# Fitting a minibinder to an Rrf2 family regulator

The target is an Rrf2 family transcriptional regulator from Eubacteriales. The site spans helices and loops from three parts of its chain: the N-terminal end, a stretch with exposed isoleucine and tyrosine side chains, and a later segment carrying a glutamate.

Target sequence: MRISAKGRYAIAALLRMAQSGKDTVVNITRLSEGLGISRIYLEQVFSLLKRAQLVISTQGAQGGYRLAQQPAQIRVLDILRATDTALFEHPAQTLANDARDAQAALDLVENRLEESVEQALSALRLSDLLEEAARSGENYMFFI

The starting design is a 63-residue minibinder with two helices: HPPGELTPAERTRIRKQIAYLRDFLALFQRLLKEDPKHAAQYREAIRETKEEIASLEARLAAS

Co-folded model of the target and the binder:
């Protein structure tokens, strides 16, 4: 199981925005340059985040965004539901109609996996990611 | 509605999502040529978008 490119870029971008402060307007071109992500791709990611009300556009088409919620209120589940729809979709394949018992058993496995993923991602918040990044920064500062 | 079958509204929503993803696909395919500095990112996006479209198309065919 793997988080999609859109999901990974959304998490990275929102982390950078949270580090700048909730009320700080962040320029998408500077995010793009700092993260090494194509600006045009990041614009597509931000359109998804805006539609999910995780960010607010504050300068129209000029690429200024700020967080719409406090980092403690933003779940990783929310970010990935907005940007990584394949992660939460069931496979379209079904077994033959004669194998309904096997399909029911397979559905139990898929449901348990989905529930476990949703539980883990709902328990992890953008504020937790801030703390983890701060721990990594402390390690780097220790060597400088 | 019958278990495992898509309603007409669900089918319409899936078709709209496929159209949206095809627009993304075309954008990334163009950018692969126009912005080679990020080619690896565009190739990954293209692969993931194609996989998502295929999954949605399989859902339509199974119903």
């Amino acid at each position: 199981m793997r988080i999609s490119a859109k999901g990974r870029y959304a998490i990275a971008a929102l982390l950078r925005m949270a580090q700048s402060g909730k009320d700080t307007v962040v320029n998408i071109t500077r995010l793009s340059e700092g993260l090494g992500i194509s600006r045009i791709y990041l614009e597509q990611v931000f359109s998804l985040l805006k539609r999910a009300q995780l960010v607010i556009s504050t300068q129209g088409a000029q690429g200024g965004y700020r967080l719409a919620q406090q980092p403690a209120q933003i779940r990783v589940l929310d970010i990935l539901r907005a940007t990584d729809t394949a992660l939460f979709e069931h496979p379209a394949q079904t077994l033959a109609n004669d194998a309904r018992d096997a399909q029911a058993a397979l559905d139990l496995v898929e449901n348990r996996l989905e529930e476990s993923v949703e539980q883990a991602l709902s328990a992890l918040r953008l504020s937790d990611l801030l703390e983890e990044a701060a721990r990594s920064g402390e390690n780097y500062m220790f060597f400088i | 509605h019958p278990p495992g079958e898509l309603t007409p509204a669900e089918r319409t929503r899936i078709r709209k999502q496929i159209a949206y993803l095809r627009d993304f696909l075309a954008l990334f395919q163009r950018l692969l040529k126009e912005d080679p500095k990020h080619a690896a990112q565009y190739r990954e996006a293209i692969r993931e978008t194609k996989e998502e479209i295929a999954s949605l198309e399989a859902r339509l065919a199974a119903s």

All structures and binding effects here are computed rather than measured, so they may be mistaken. Each variant is made from, and compared with, the best design so far, called the reference.

## The central face of the two helices

The first mutation is Q41→L in binder helix 2. The glutamine hydrogen-bonds to the backbone of target G36 and S38 and rests against target I37. The variant is predicted to bind worse, and no reliable bound arrangement emerges. Leucine's side chain cannot form hydrogen bonds, which probably matters beside this loop.

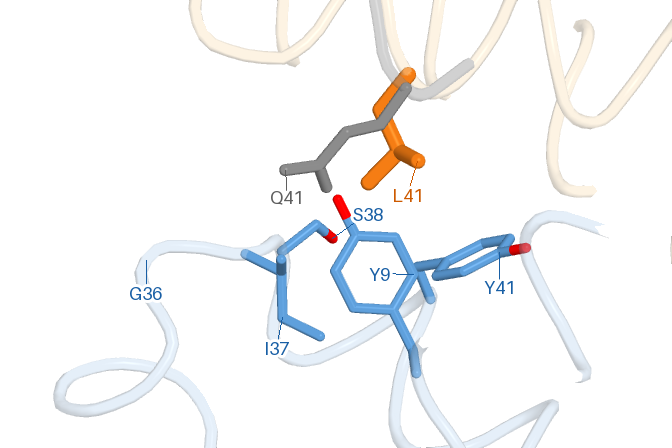
Binder Q41→L near target G36, I37 and S38, with the old side chain gray, the new one orange and target residues blue. The close-ups each come from a single predicted structure, whose polar contacts are dashed; the text counts only contacts that most of the models share.

On binder helix 1, Y20→E replaces a tyrosine that only grazes target L48. Predicted binding is essentially unchanged. The glutamate forms a salt bridge with target R51, but the cost of pulling both charges from water may cancel the gain.

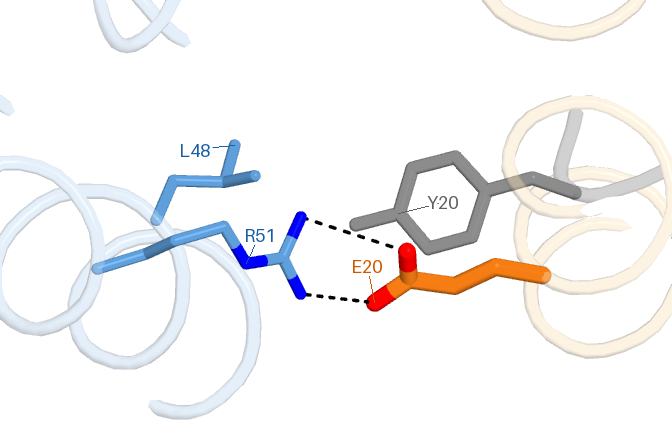
Binder Y20→E with target L48 and R51.

Binder A45 lies against target Y41, and A45→L enlarges it. The predicted effect is strongly negative, with no dependable model of the complex. Alanine likely leaves room for the target's ring that leucine takes away.

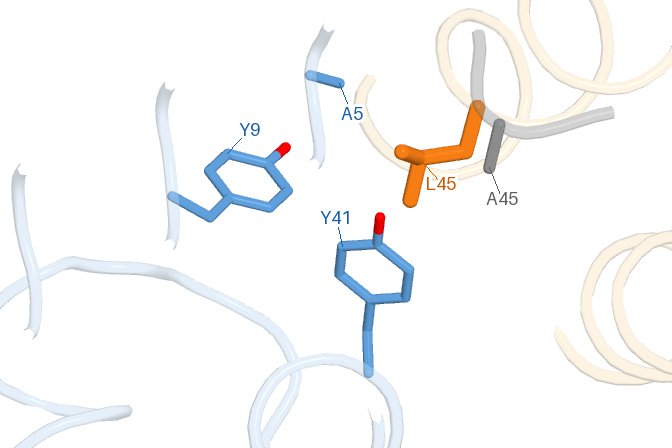
Binder A45→L with target A5, Y9 and Y41.

E48→W changes a binder glutamate that touches target S4 and A5 and hydrogen-bonds to the latter's backbone. This is predicted to destabilize the complex, and the binder's placement becomes uncertain. A carboxylate suits the free backbone NH groups at the start of a helix, a role tryptophan probably cannot fill.

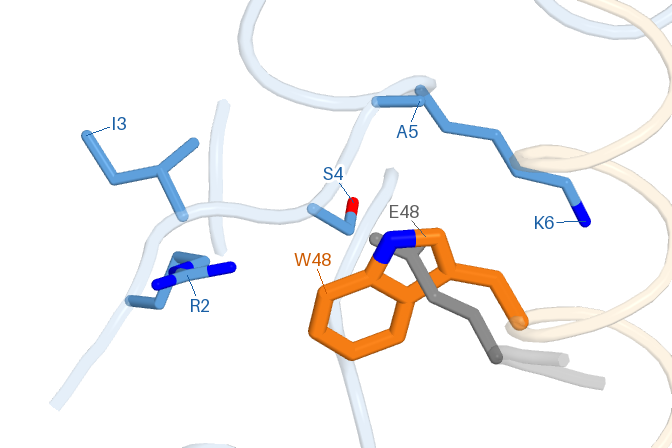
Binder E48→W with target S4, A5 and K6.

Y20→W puts a larger ring where the binder's tyrosine brushes target L48. By the score, the variant is about level with the reference. Tryptophan leans on target R51, so two different ways of reaching that arginine appear to add little.

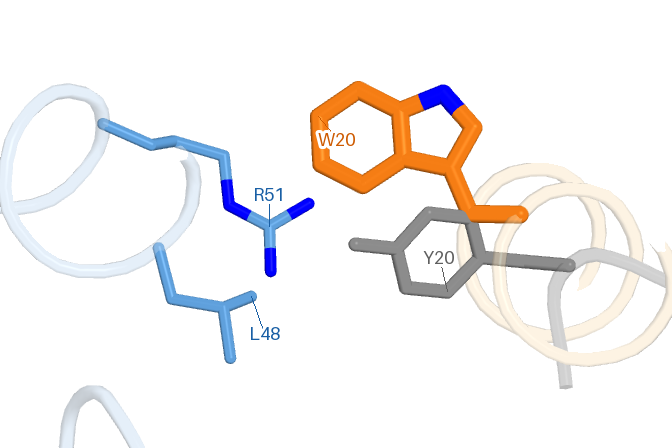
Binder Y20→W with target L48 and R51.

Binder Y42 both presses against target S38 and hydrogen-bonds to it. With Y42→W, predicted binding is sharply reduced. The complex cannot be modelled with confidence, but tryptophan's greater width and lack of a hydroxyl are plausible causes.

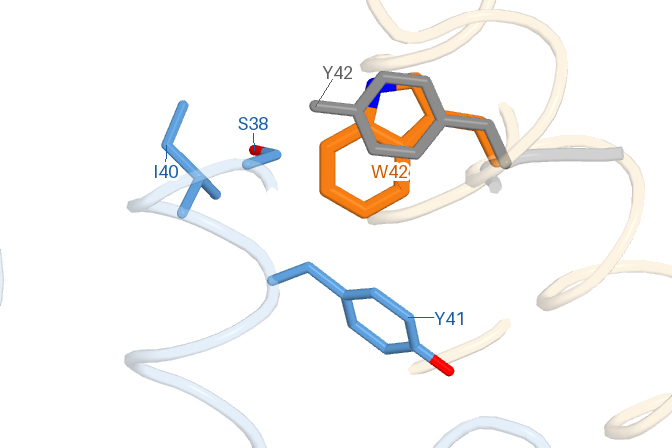
Binder Y42→W with target S38, I40 and Y41.

R43→E reverses the charge of a binder helix 2 residue that has no lasting contact with the target. The variant is predicted to bind better and becomes the reference. The glutamate makes no steady contact either, although binder F24 now reaches target K6 and binder E52 reaches target A86. The effect seems indirect, perhaps a better charge match to the target's basic N-terminal region.

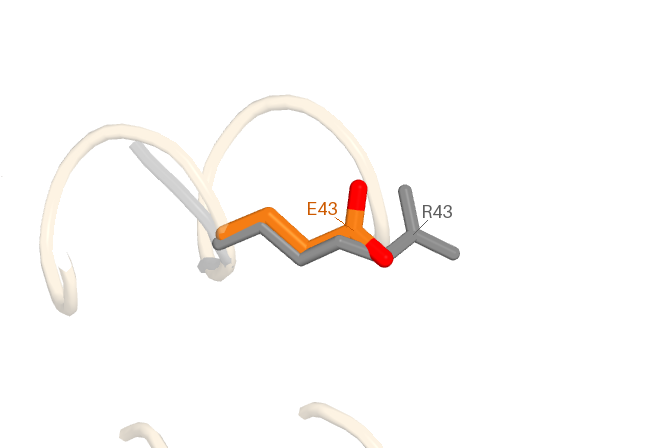
Binder R43→E, with no target residue close enough to draw.

F24→N puts a small polar group in place of a binder helix 1 ring that touches target K6, Y41 and Q44. The result is inferior by the score. Asparagine hydrogen-bonds to target Q44, but the ring's packing is gone, as are the contacts of binder L27 with target Q44 and binder Q41 with target Y41. One hydrogen bond apparently cannot replace a broad nonpolar surface.

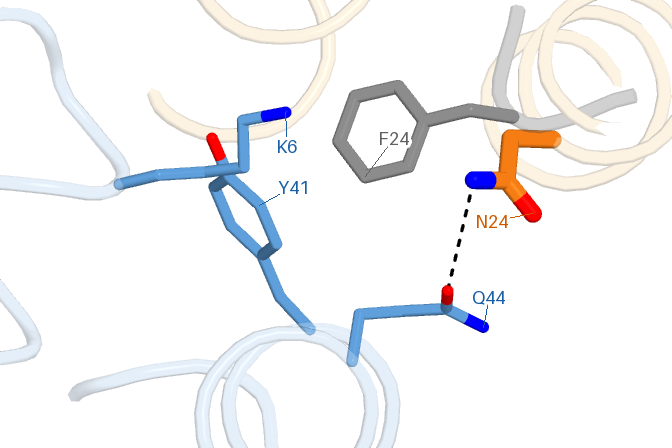
Binder F24→N with target K6, Y41 and Q44.

In the current reference, binder Q41 sits against target Y9 and Y41 while bonding to the backbone of target G36 and S38. Q41→Y is predicted to destabilize the complex greatly, leaving no trustworthy pose. Together with the leucine variant, this suggests a need for glutamine's slim shape and amide tip.

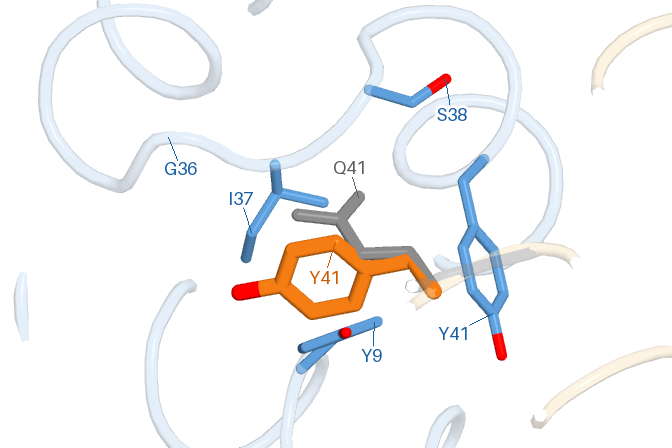
Binder Q41→Y laid onto the earlier design's pose, near target Y9, G36, S38 and Y41.

## The binder's N-terminal loop and the patch around target Y41

P2→N alters the binder's opening loop, where the proline has no steady partner on the target. The predicted effect is about neutral. Asparagine finds no partner either, consistent with a position outside the interface.

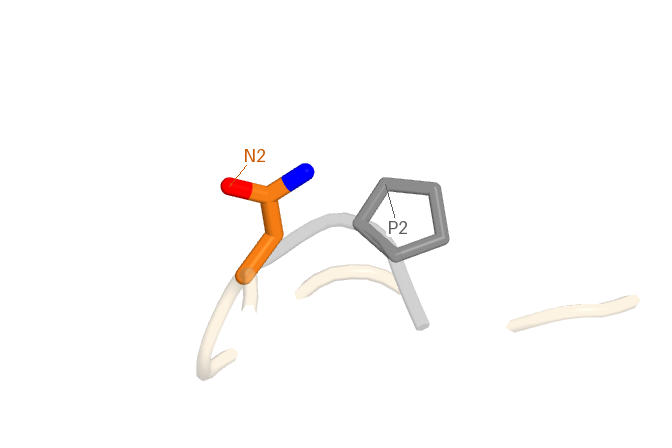
Binder P2→N, with the old binder laid onto the new pose and no target residue near enough to draw.

The next variant combines L27→K, F28→K and Y42→N. Binder L27 touches target Q44, binder F28 touches target Y41 and Q44, and binder Y42 bonds to target S38. It is predicted to bind far worse, and its position on the target is unresolved. Placing two charges in a packed patch while shortening the tyrosine could explain this, though the effects cannot be separated.

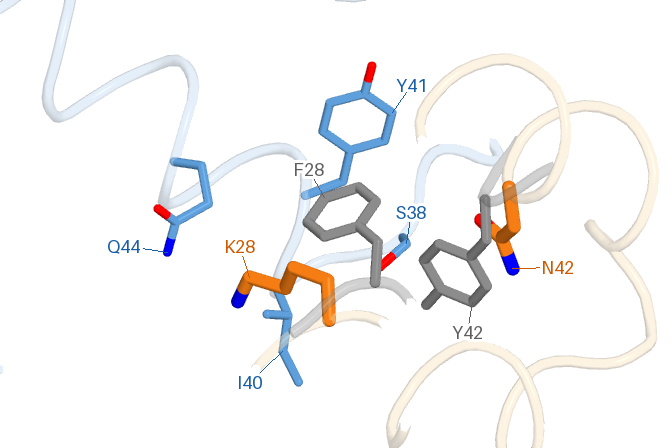
Binder F28→K and Y42→N laid onto the earlier design's pose, with target S38, I40, Y41 and Q44.

F28→M swaps the binder ring lying against target Y41 and Q44 for a flexible nonpolar chain. Predicted binding is greatly improved, and this becomes the reference. Methionine keeps only the contact with target Y41, so the contacts alone do not explain the gain. It may settle around the tyrosine more easily than a rigid ring does.

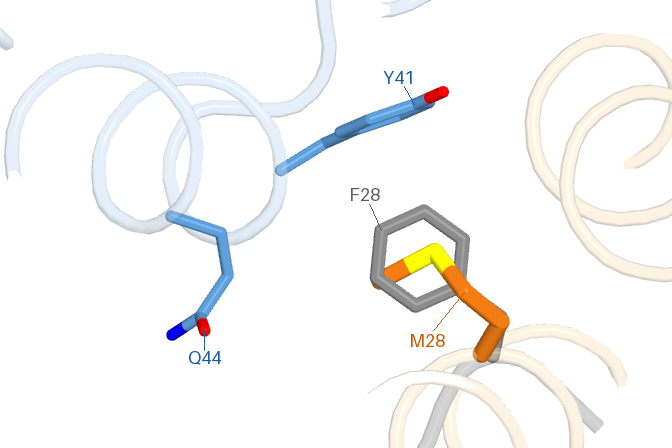
Binder F28→M with target Y41 and Q44.

## Along helix 2 and its neighbours

D35→S, E44→Y and A45→E come together. Binder D35, in the loop between the helices, skims target S38. Binder E44 touches target A5 and forms a salt bridge with target R8, while binder A45 meets target Y41. The variant is far inferior by the score and yields no credible bound structure. Losing the salt bridge and crowding the target tyrosine are both possible causes.

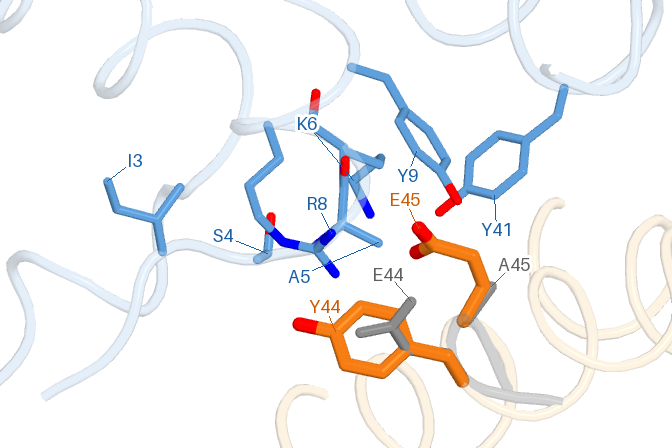
Binder E44→Y and A45→E laid onto the earlier design's pose, near target A5, R8 and Y41.

E52→R flips the charge of a binder residue that hydrogen-bonds to target T85 and touches target A86. Predicted binding stays about the same. Arginine keeps both contacts and adds a salt bridge with target E89, suggesting that a long polar side chain of either charge can serve.

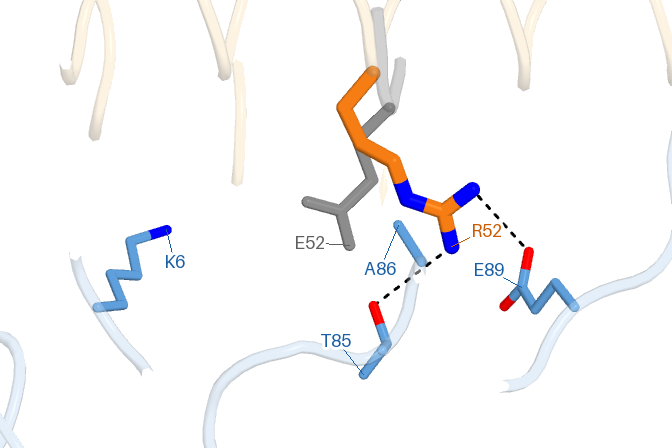
Binder E52→R with target T85, A86 and E89.

Another variant joins P2→N, L31→M and T49→S. Of these binder residues, only L31 has a steady contact, with target I40. The combination is predicted to stabilize the complex, and all three mutations enter the reference. Methionine stays on target I40, and serine lightly touches target K6. Elsewhere, binder R13 gains a salt bridge with target E89, and binder R59 meets target A92. P2→N was neutral alone in an earlier reference, which hints at the other two, but neither can be singled out.

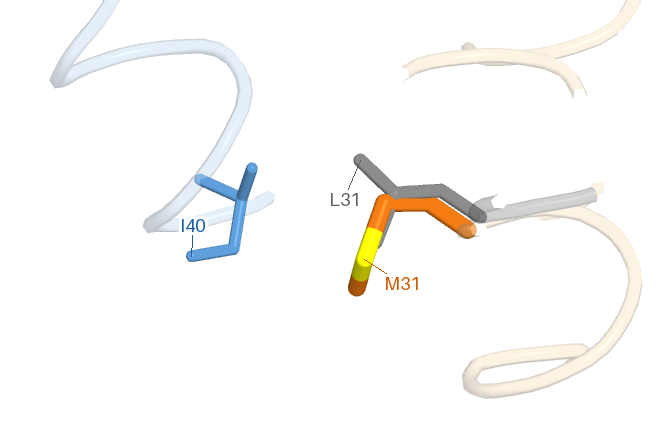
Binder L31→M with target I40.

## Around target S38, I40 and A92

Y42→S shortens the binder side chain that lies against and bonds to target S38, while retaining a hydroxyl. The predicted effect is negative. Serine makes no lasting target contact, so the tyrosine ring probably provides both packing and the reach its hydroxyl needs.

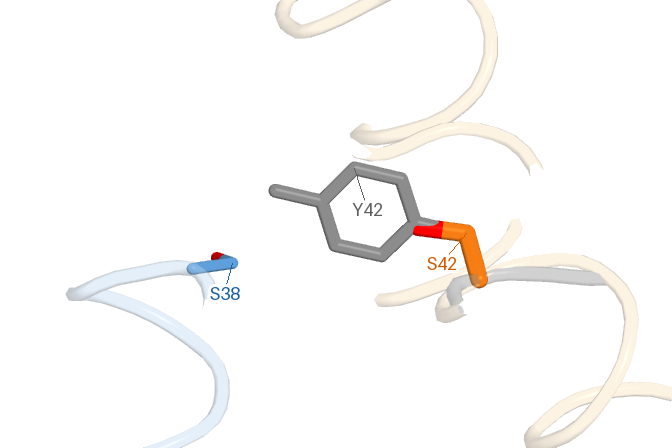
Binder Y42→S with target S38.

Binder M31 rests on target I40, and M31→W adds bulk there. The variant is predicted to bind about as well as the reference, which keeps its methionine. Tryptophan still covers target I40, while binder P3 gains a contact with target D107 and binder Q41 loses one with target Y41. Extra nonpolar bulk seems tolerated without being useful.

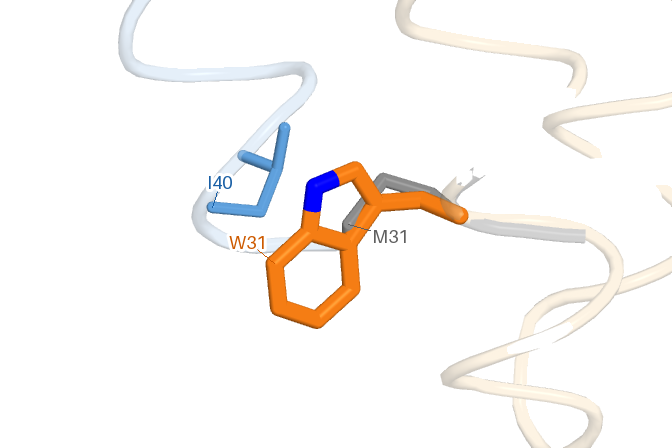
Binder M31→W with target I40.

Near the end of binder helix 2, A58→L enlarges a residue in faint contact with target A92. Predicted binding is effectively unchanged. Leucine's contact is just as faint, probably because the position lies at the rim of the interface.

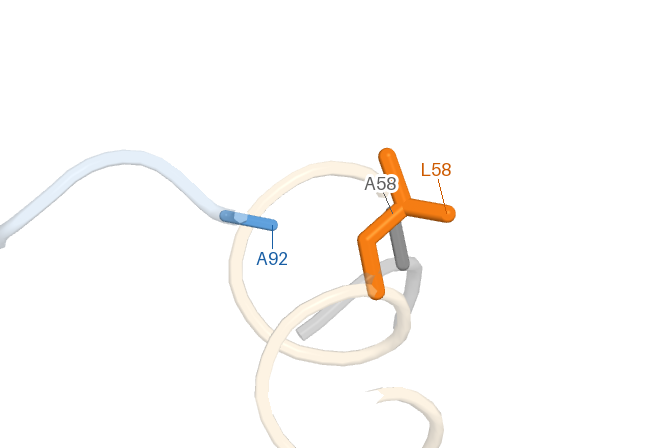
Binder A58→L with target A92.

## What this target wants from a binder

The best design carries P2→N, F28→M, L31→M, R43→E and T49→S. It is predicted to bind far better than the starting design, and its interface is modelled with confidence.

Final sequence: HNPGELTPAERTRIRKQIAYLRDFLALMQRMLKEDPKHAAQYEEAIRESKEEIASLEARLAAS

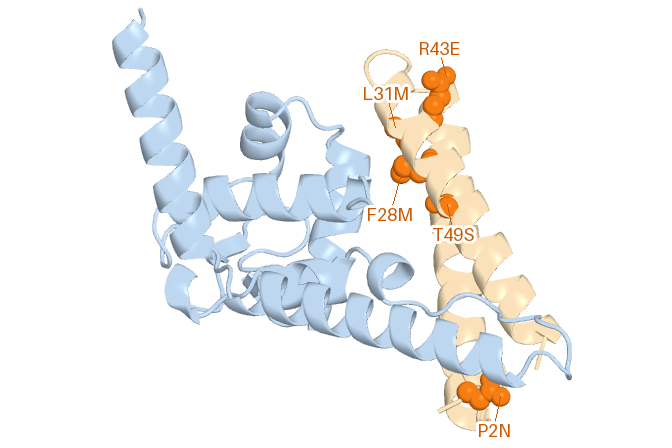
The final complex, with the target pale blue, the binder pale orange and side chains that differ from the start as orange spheres.

On binder helix 1, the predictions favor a nonpolar face over target I40, Y41 and Q44. It has phenylalanine at binder position 24, leucine at 27 and, most clearly, methionine rather than phenylalanine at 28. Position 31 accepts several nonpolar shapes.

On binder helix 2, they favor closely fitted polar groups: Q41 for the backbone of target G36 and S38, Y42 for target S38, and E48 for the backbone of target A5. Binder position 45 is best kept small. Glutamate is preferred to arginine at binder position 43, while either serves at 52. The salt bridge from binder E44 to target R8 is retained, though its value is never tested alone.

The predictions argue against adding bulk at binder positions 41, 42, 45 and 48, removing their existing hydrogen bonds, or making the nonpolar face polar. New salt bridges from binder positions 20 and 52 bring no clear predicted gain, so the fit around target S38 and Y41 deserves attention first.